# Mutating a minibinder against a Pedobacter DUF1569 protein

The target was the DUF1569 domain-containing protein from Pedobacter.

Target sequence: MKSLFNAKERQEIIDRIASLNEGSEREWGKMSVSQMLLHAQAPIKVGIGELKLHRNLIFMILGPIIKKKLMKEEPFEKNLPTHKSFIVSFDPNLEAEKQNLINLINKFDAQKDSLAIKHPIFGKMSTQQWDVLLWKHTDHHLRQFGV

Starting minibinder: SDEDELLEQLVYAFALIFQGNDDEEKILAFVREYLRRQGFSPEEIERLAAKFPVRYRNIDPYQ

The predicted pose of the binder on its target:
């Protein structure tokens, strides 16, 4: 499993983000490239404590089951739904959101000793579990756009 | 409404659990069992179960 805490592997993710442009086309799902770049920031913001979401009681029981499914080595399945709060319904600026995502990835590594201890859906989170989640989520959306 | 919000959350949670890999009848059986274990009345379970398949089939394949 690749890691956002490994400098070379983090740079590979950054280079893939940097290669995106207005002409980048999705291979699945509903987002434009600009919407994807903003959407991909949300789980990173949760991990570094910049975004707090209410945990619904349904996830007290189902959250650990969902986490076990998503922490497997295999990539995420295509066309999954997302949390209502992470839906992007406007057209963000592509270059600004590229830079924002890159900055958050670097900030995630810089703050790895002080990450959030809970995910609003998955519950208790270790630093390694955050790394797995965020690498897989970012990689999934980069693949969604062919990079 | 409270019921519509619960239904939306159930659809989302079970889509993440099954990820399109099981048939609708099996998924609905797990939904019914979950609701029973959470203490929902039979009337509440039947009302939610009646709505679940349509919402699940029409789930937004956002990502």
């Amino acid at each position: 499993m690749k890691s956002l805490f490994n400098a070379k592997e983090r740079q590979e993710i950054i280079d893939r983000i940097a290669s995106l442009n207005e002409g980048s086309e999705r291979e699945w799902g509903k987002m434009s490239v600009s919407q994807m770049l903003l959407h991909a920031q949300a789980p990173i913001k949760v991990g570094i404590g910049e975004l707090k979401l209410h945990r619904n009681l349904i996830f007290m029981i189902l959250g650990p089951i969902i986490k076990k499914k998503l922490m497997k080595e295999e990539p995420f399945e295509k066309n999954l739904p997302t949390h209502k709060s992470f839906i992007v319904s406007f057209d963000p600026n592509l270059e600004a959101e590229k830079q924002n995502l890159i900055n958050l990835i670097n900030k995630f590594d810089a703050q790895k000793d002080s990450l959030a201890i809970k995910h609003p859906i998955f519950g208790k989170m270790s630093t390694q579990q955050w790394d797995v989640l965020l690498w897989k989520h970012t990689d999934h959306h980069l693949r969604q756009f062919g990079v | 409404s409270d019921e519509d919000e619960l239904l939306e959350q159930l659809v989302y949670a079970f889509a993440l659990i099954f990820q399109g890999n099981d048939d609708e009848e099996k998924i609905l059986a797990f939904v019914r069992e979950y609701l029973r274990r959470q203490g929902f009345s039979p009337e509440e379970i039947e009302r939610l179960a009646a709505k679940f398949p349509v919402r699940y089939r029409n789930i937004d394949p956002y990502q």

All structures and binding effects described here were predicted by computation, and none was measured.

## Trial 1: E5K and E8Y

Together, E5K and E8Y decreased predicted affinity relative to the starting design. Both glutamates sat in the binder's first helix, grazing target Lys84, and the variant could not be placed reliably. Removing negative charge beside a lysine, while adding a positive one, may have been unfavorable.

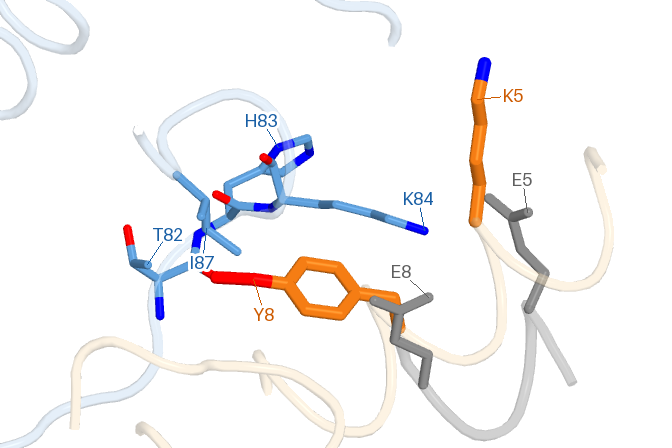
E5K and E8Y near target His83 and Lys84, with old side chains in gray, new ones in orange and target residues in blue. Each close-up shows one of several predicted models, with close polar atoms joined by dashes; the text follows the consensus of the predictions, so the two can differ.

## Trial 2: Q9F and P61H

Q9F with P61H was predicted to diminish binding. Binder Gln9, in the first helix, had rested against target Asn56 and Ile58, while Pro61, in the binder's C-terminal tail, met target Lys30 and Asn79. The variant's binding mode was uncertain, and neither mutation could be blamed individually.

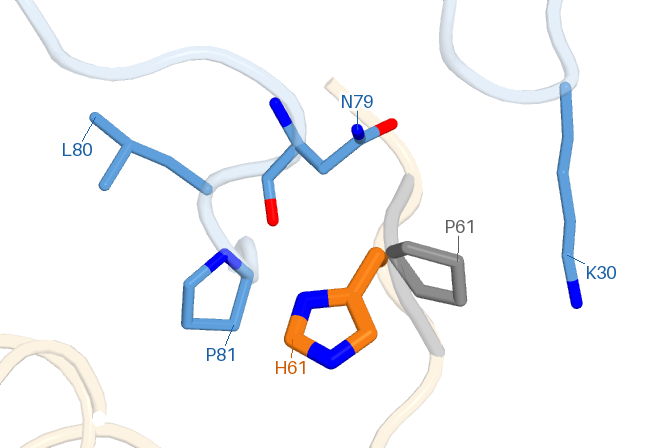
P61H beside target Lys30 and Asn79.

## Trial 3: E5Y and A13S

Predicted binding was weaker with E5Y and A13S. In the binder's first helix, Glu5 had brushed target Lys84 and Ala13 had touched target Phe59. No dependable complex emerged, but either losing the charge or bringing a hydroxyl to an oily surface could have been costly.

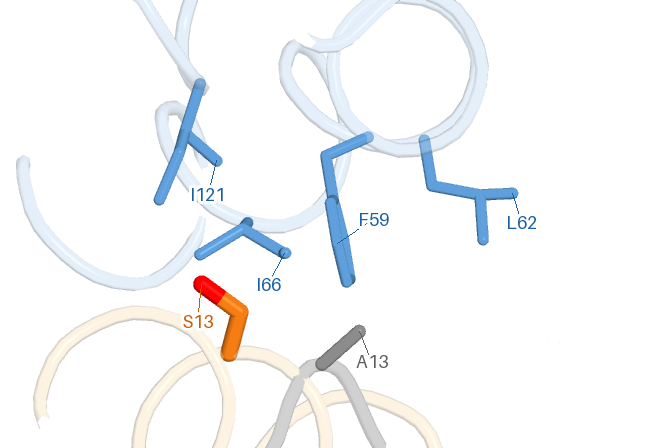
A13S among target Phe59, Leu62 and Ile66.

## Trial 4: Y62S and Q63M

Y62S and Q63M, at the tip of the binder's tail, left predicted affinity about the same and were not kept. Ser62 traded tyrosine's contacts, including packing against target Met31, His39 and Ile87, for hydrogen bonds to target Thr82. Met63 lost glutamine's hydrogen bonds to target histidines but lay against target Phe76, Leu80, His140 and His141. The new contacts may have offset the losses.

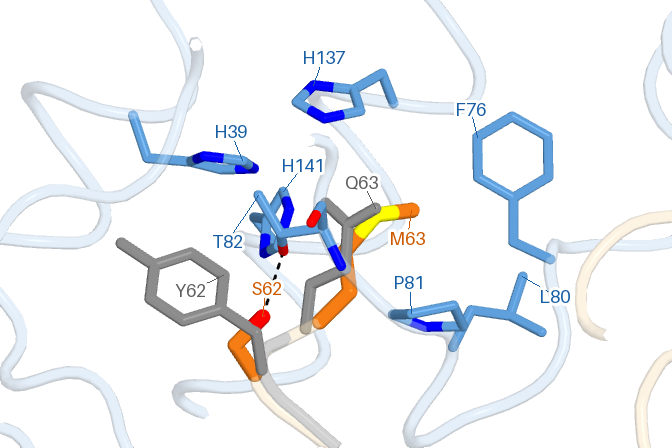
Y62S and Q63M with target His39, Phe76, Thr82 and His141.

## Trial 5: A13L

A13L alone brought a predicted loss. The binder's alanine had fitted against target Phe59, and with leucine no convincing arrangement was found. Leucine is also nonpolar, so its bulk was the likelier problem.

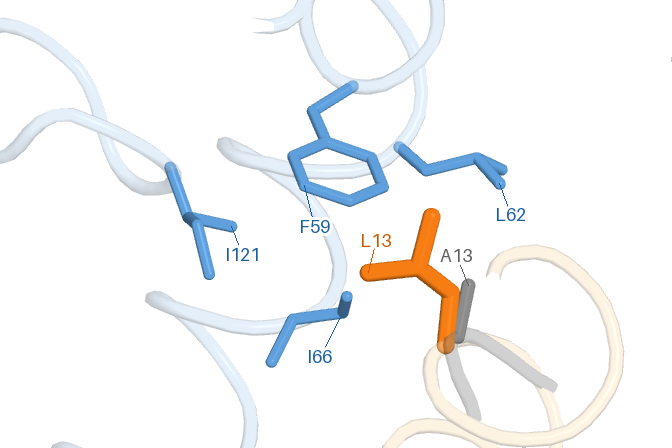
A13L facing target Phe59, Leu62 and Ile66.

## Trial 6: A13D and Y34L

Combining A13D with Y34L was predicted to be harmful. Binder Ala13 had contacted target Phe59, and Tyr34, in the binder's second helix, had covered target Ile58, Ile61 and Leu62. The new contacts were unresolved. A charge against this hydrophobic patch, or the loss of the broad ring, could have been responsible.

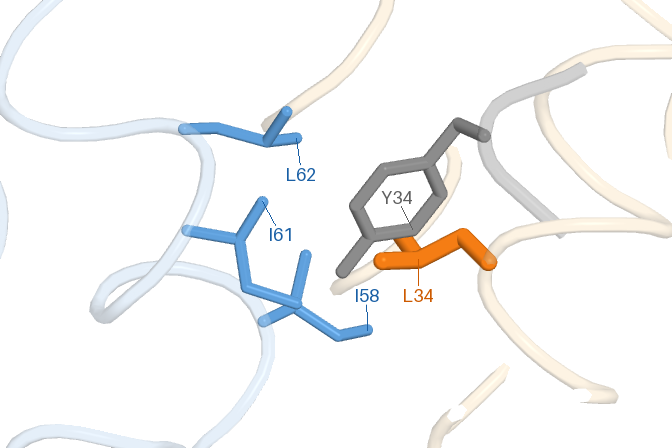
Y34L next to target Ile58, Ile61 and Leu62.

## Trial 7: F14I and Q19S

F14I and Q19S produced a large predicted gain, and this variant became the best design so far. In the binder's first helix, Ile14 only skimmed target Leu62, where phenylalanine had packed, but binder Phe30 now reached that leucine. In the adjoining loop, Ser19 stayed against target Glu77, gave up target Leu80 and formed a backbone hydrogen bond to target Lys69.

Elsewhere, binder Leu6 took over from Leu10 and Tyr34 on target Ile58, and binder Gln63 lost its hydrogen bond to target His137. The smaller side chains may have let the binder settle differently, though their separate contributions were unknown.

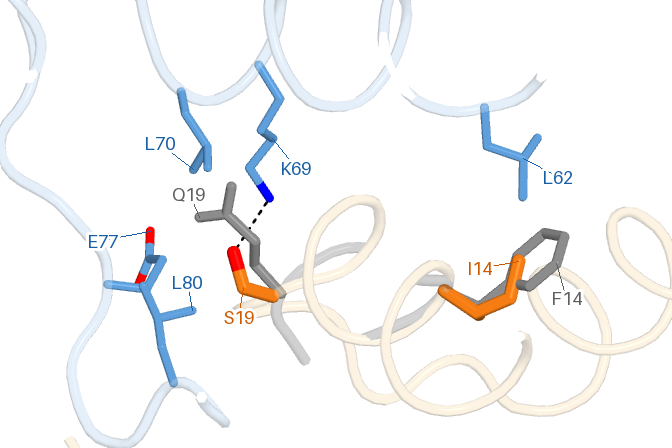
F14I and Q19S with target Leu62, Lys69 and Glu77.

## Trial 8: A13I and D60T

Adding A13I and D60T to the best design so far lowered predicted affinity. Binder Ile13 reached beyond target Phe59 to Ile58, Leu62 and Ile66, while Thr60 in the tail still touched target Lys30. The extra contacts may have meant crowding, or the loss of aspartate's charge beside the lysine may have mattered.

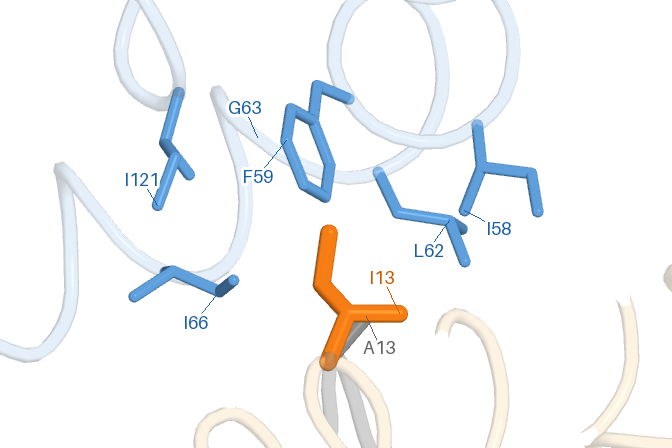
A13I among target Ile58, Phe59, Leu62 and Ile66.

## Trial 9: I17F

I17F made predicted binding far weaker. Late in the binder's first helix, Ile17 had nestled among target Leu62, Ile65 and Ile66. The variant had no trustworthy placement, suggesting that a flat, rigid ring fitted poorly where the branched side chain had been.

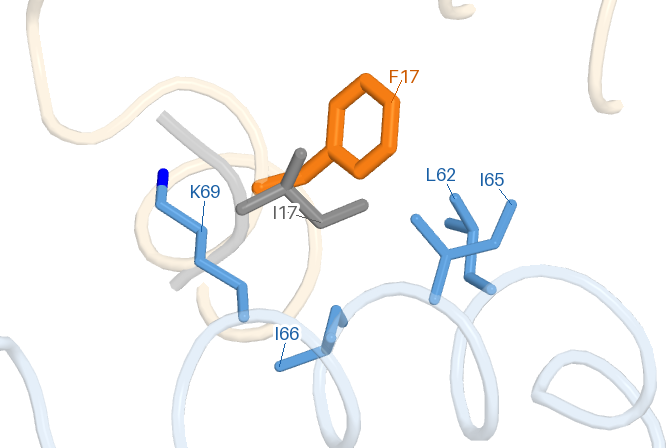
I17F against target Leu62, Ile65 and Ile66.

## Trial 10: A13W

Predicted affinity fell sharply with A13W. The largest side chain replaced the binder's methyl group beside target Phe59, and the complex could not be modelled with confidence. As with leucine, lack of room was a plausible cause.

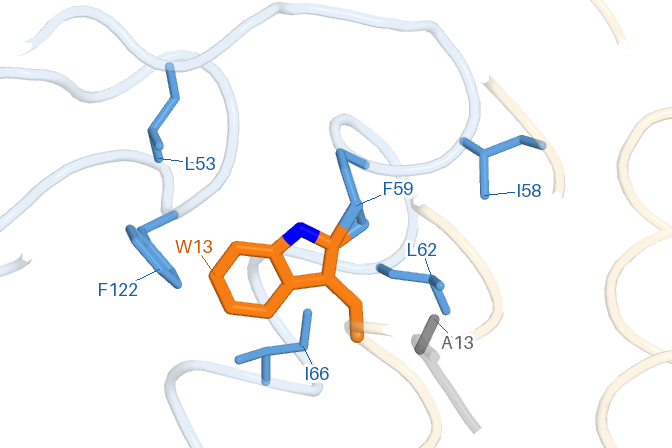
A13W near target Ile58, Phe59 and Leu62.

## Trial 11: F18E

F18E caused a large predicted loss. Phe18, at the end of the binder's first helix, had no consistent contact with the target, and the variant's position was uncertain, so contacts did not explain the result. The ring may have supported the binder's own fold.

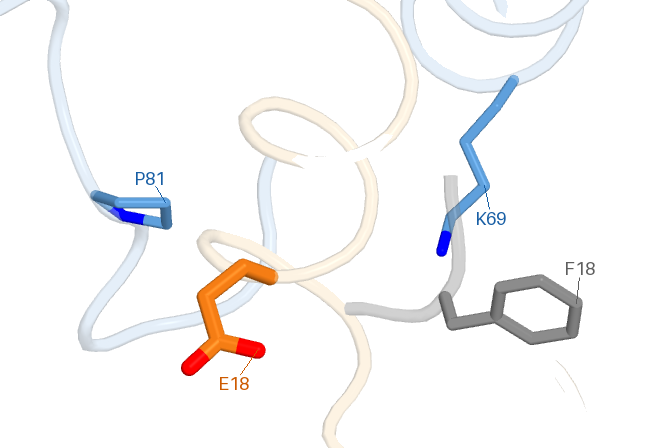
F18E laid onto the earlier design's pose, with target Lys69 and Pro81.

## Trial 12: Q63L

Q63L was predicted to diminish binding. The binder's last residue still packed against target Leu80, Pro81 and Thr82, but leucine could not reproduce glutamine's hydrogen bonds to target His39 and His141. Binder Tyr62 also lost contact with target His39. Since methionine had been tolerated alongside Y62S, branched leucine may have been less able to compensate for the missing bonds.

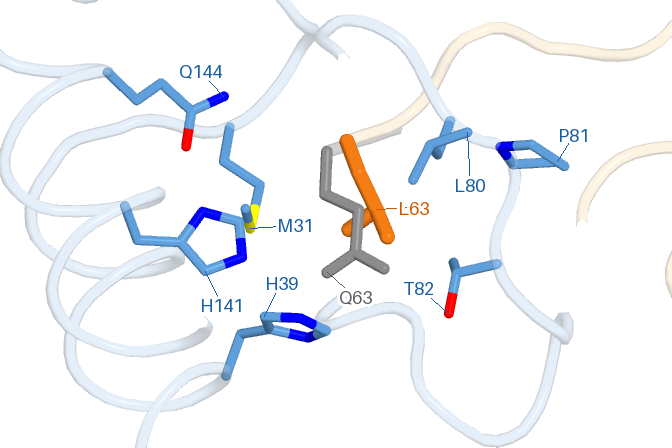
Q63L among target His39, Leu80 and His141.

## Trial 13: Q9N and Y12L

With Q9N and Y12L, predicted affinity decreased greatly. In the binder's first helix, Gln9 had hydrogen-bonded to target Asn56. Binder Tyr12 had spread across target Phe59, Pro81, Thr82, His83 and Ile121, also bonding to the His83 backbone. Shorter side chains may have cost support that this version of the binder needed, but no reliable structure showed how.

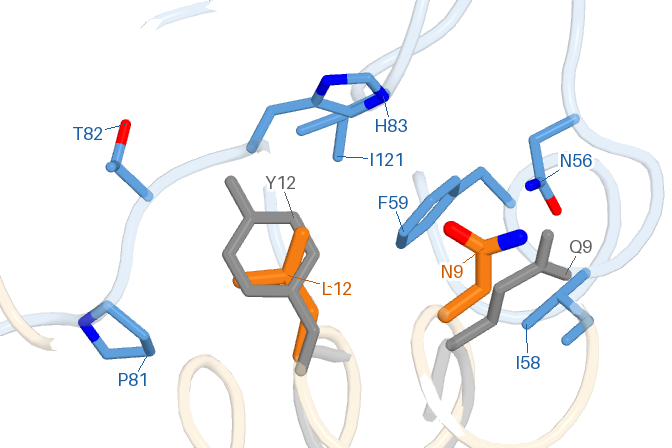
Q9N and Y12L with target Asn56, Phe59 and His83.

## Trial 14: L6Y

L6Y was predicted to boost binding and was carried forward with F14I and Q19S. Early in the binder's first helix, Tyr6 lay against target Ile58 as leucine had, and binder Leu10 regained contact with that isoleucine. The broader ring probably covered this part of the hydrophobic patch more fully.

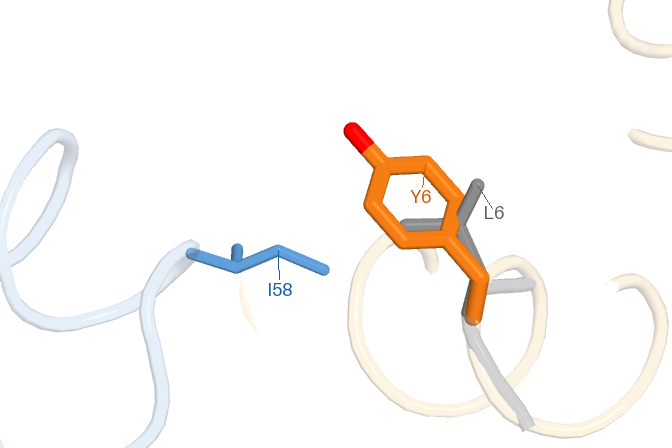
L6Y beside target Ile58.

## Trial 15: Y62F

Y62F was predicted to be harmless but offered no gain and was not kept. Binder Tyr62 had touched target Met31, His39, Thr82 and Ile87 and hydrogen-bonded to the backbone of target Val88. Lacking the hydroxyl, Phe62 lay against target Leu80 and Pro81 instead, while binder Asp60 and Pro61 left target Lys30. The tail apparently had more than one workable arrangement.

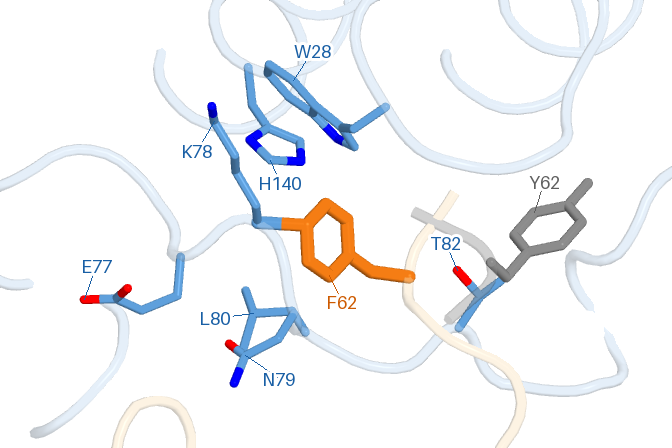
Y62F near target Asn79, Leu80 and Thr82.

## Trial 16: Q9N and Y12L

Q9N and Y12L, now made on the design carrying L6Y, increased predicted affinity and were kept. Binder Asn9 lost the hydrogen bond to target Asn56 and made only glancing contacts. Binder Leu12 still met target Phe59, Pro81, Thr82 and His83, without tyrosine's hydrogen bond or its reach to target Ile121.

Only L6Y distinguished this variant from that of trial 13. Perhaps Tyr6 steadied the binder's helix enough to accommodate the shorter side chains, though the contacts did not explain why they were then preferred.

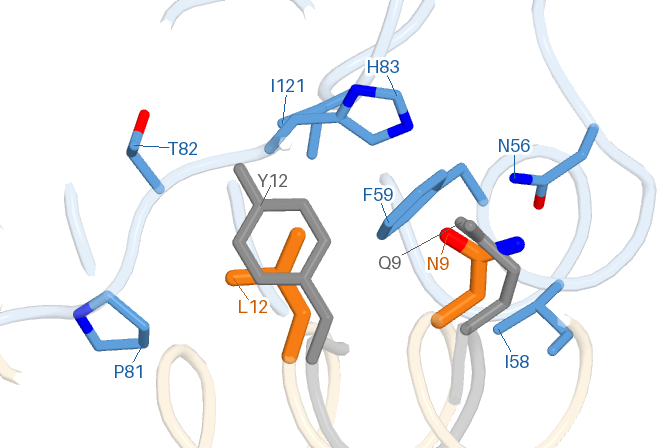
Q9N and Y12L with target Asn56, Phe59 and His83.

## Trial 17: L12D and Q63F

L12D together with Q63F weakened predicted binding, and neither was kept. Binder Asp12 retained only target Pro81 from leucine's partners. Binder Phe63 gained packing against target Phe76, His137 and His140 but lost the hydrogen bonds to target His39 and His141. Either the reduced nonpolar cover or the missing bonds could have accounted for the loss.

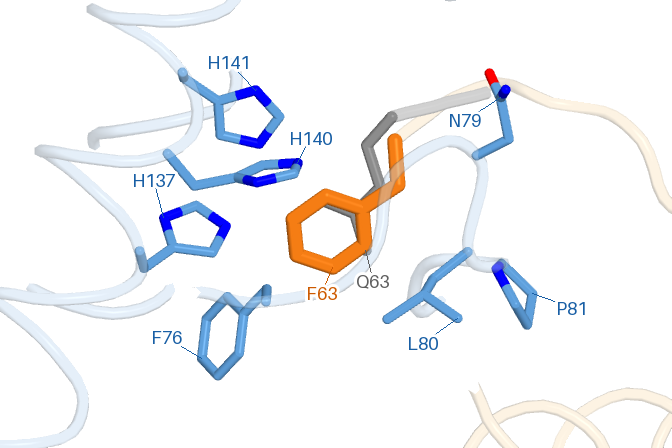
Q63F among target Phe76, His137, His140 and His141.

## The best design overall

The best design came from trial 16 and carried L6Y, Q9N, Y12L, F14I and Q19S. Its predicted binding was far stronger than that of the starting design, and its interface was modelled with confidence.

Final sequence: SDEDEYLENLVLAIALIFSGNDDEEKILAFVREYLRRQGFSPEEIERLAAKFPVRYRNIDPYQ

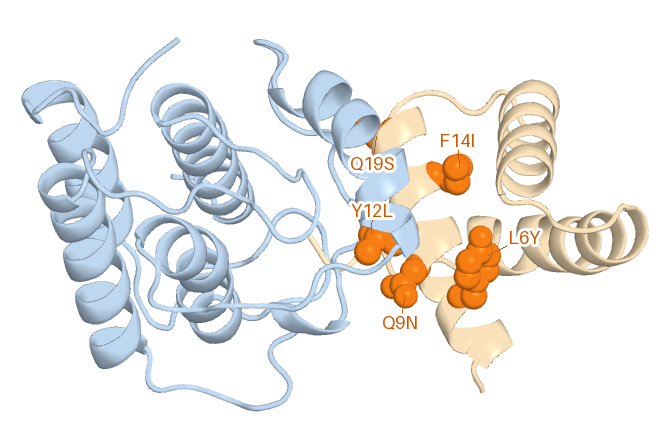
The whole final complex, with the target in pale blue, the binder in pale orange and side chains that differ from the start as orange spheres.

## What this target wants from a binder

The predictions favored closely fitted nonpolar side chains along the target helix spanning Ile58 to Ile66. On the binder, that meant Tyr6, Leu10, a small Ala13, Leu16 and a branched Ile17, supported by Phe30 and Tyr34. Ile14 and Ser19 were favored as a pair. Binder position 12 bridged target Phe59 and the loop around Pro81, where leucine, paired with Asn9, outranked tyrosine only with Tyr6 present.

In the binder's tail, the favored design held a salt bridge from Asp60 to target Lys30, backbone hydrogen bonds to target Lys30 and Leu80, and polar bonds from Gln63 to target His39 and His141. Binder position 62 was more forgiving.

The predictions argued against bulk at binder position 13, phenylalanine at 17, glutamate at 18 and leucine at 63. Aspartate at 12 or 13 also looked unfavorable, as did replacing binder Glu5, which paired with target Lys84 in the final model, but these were tested only alongside other mutations.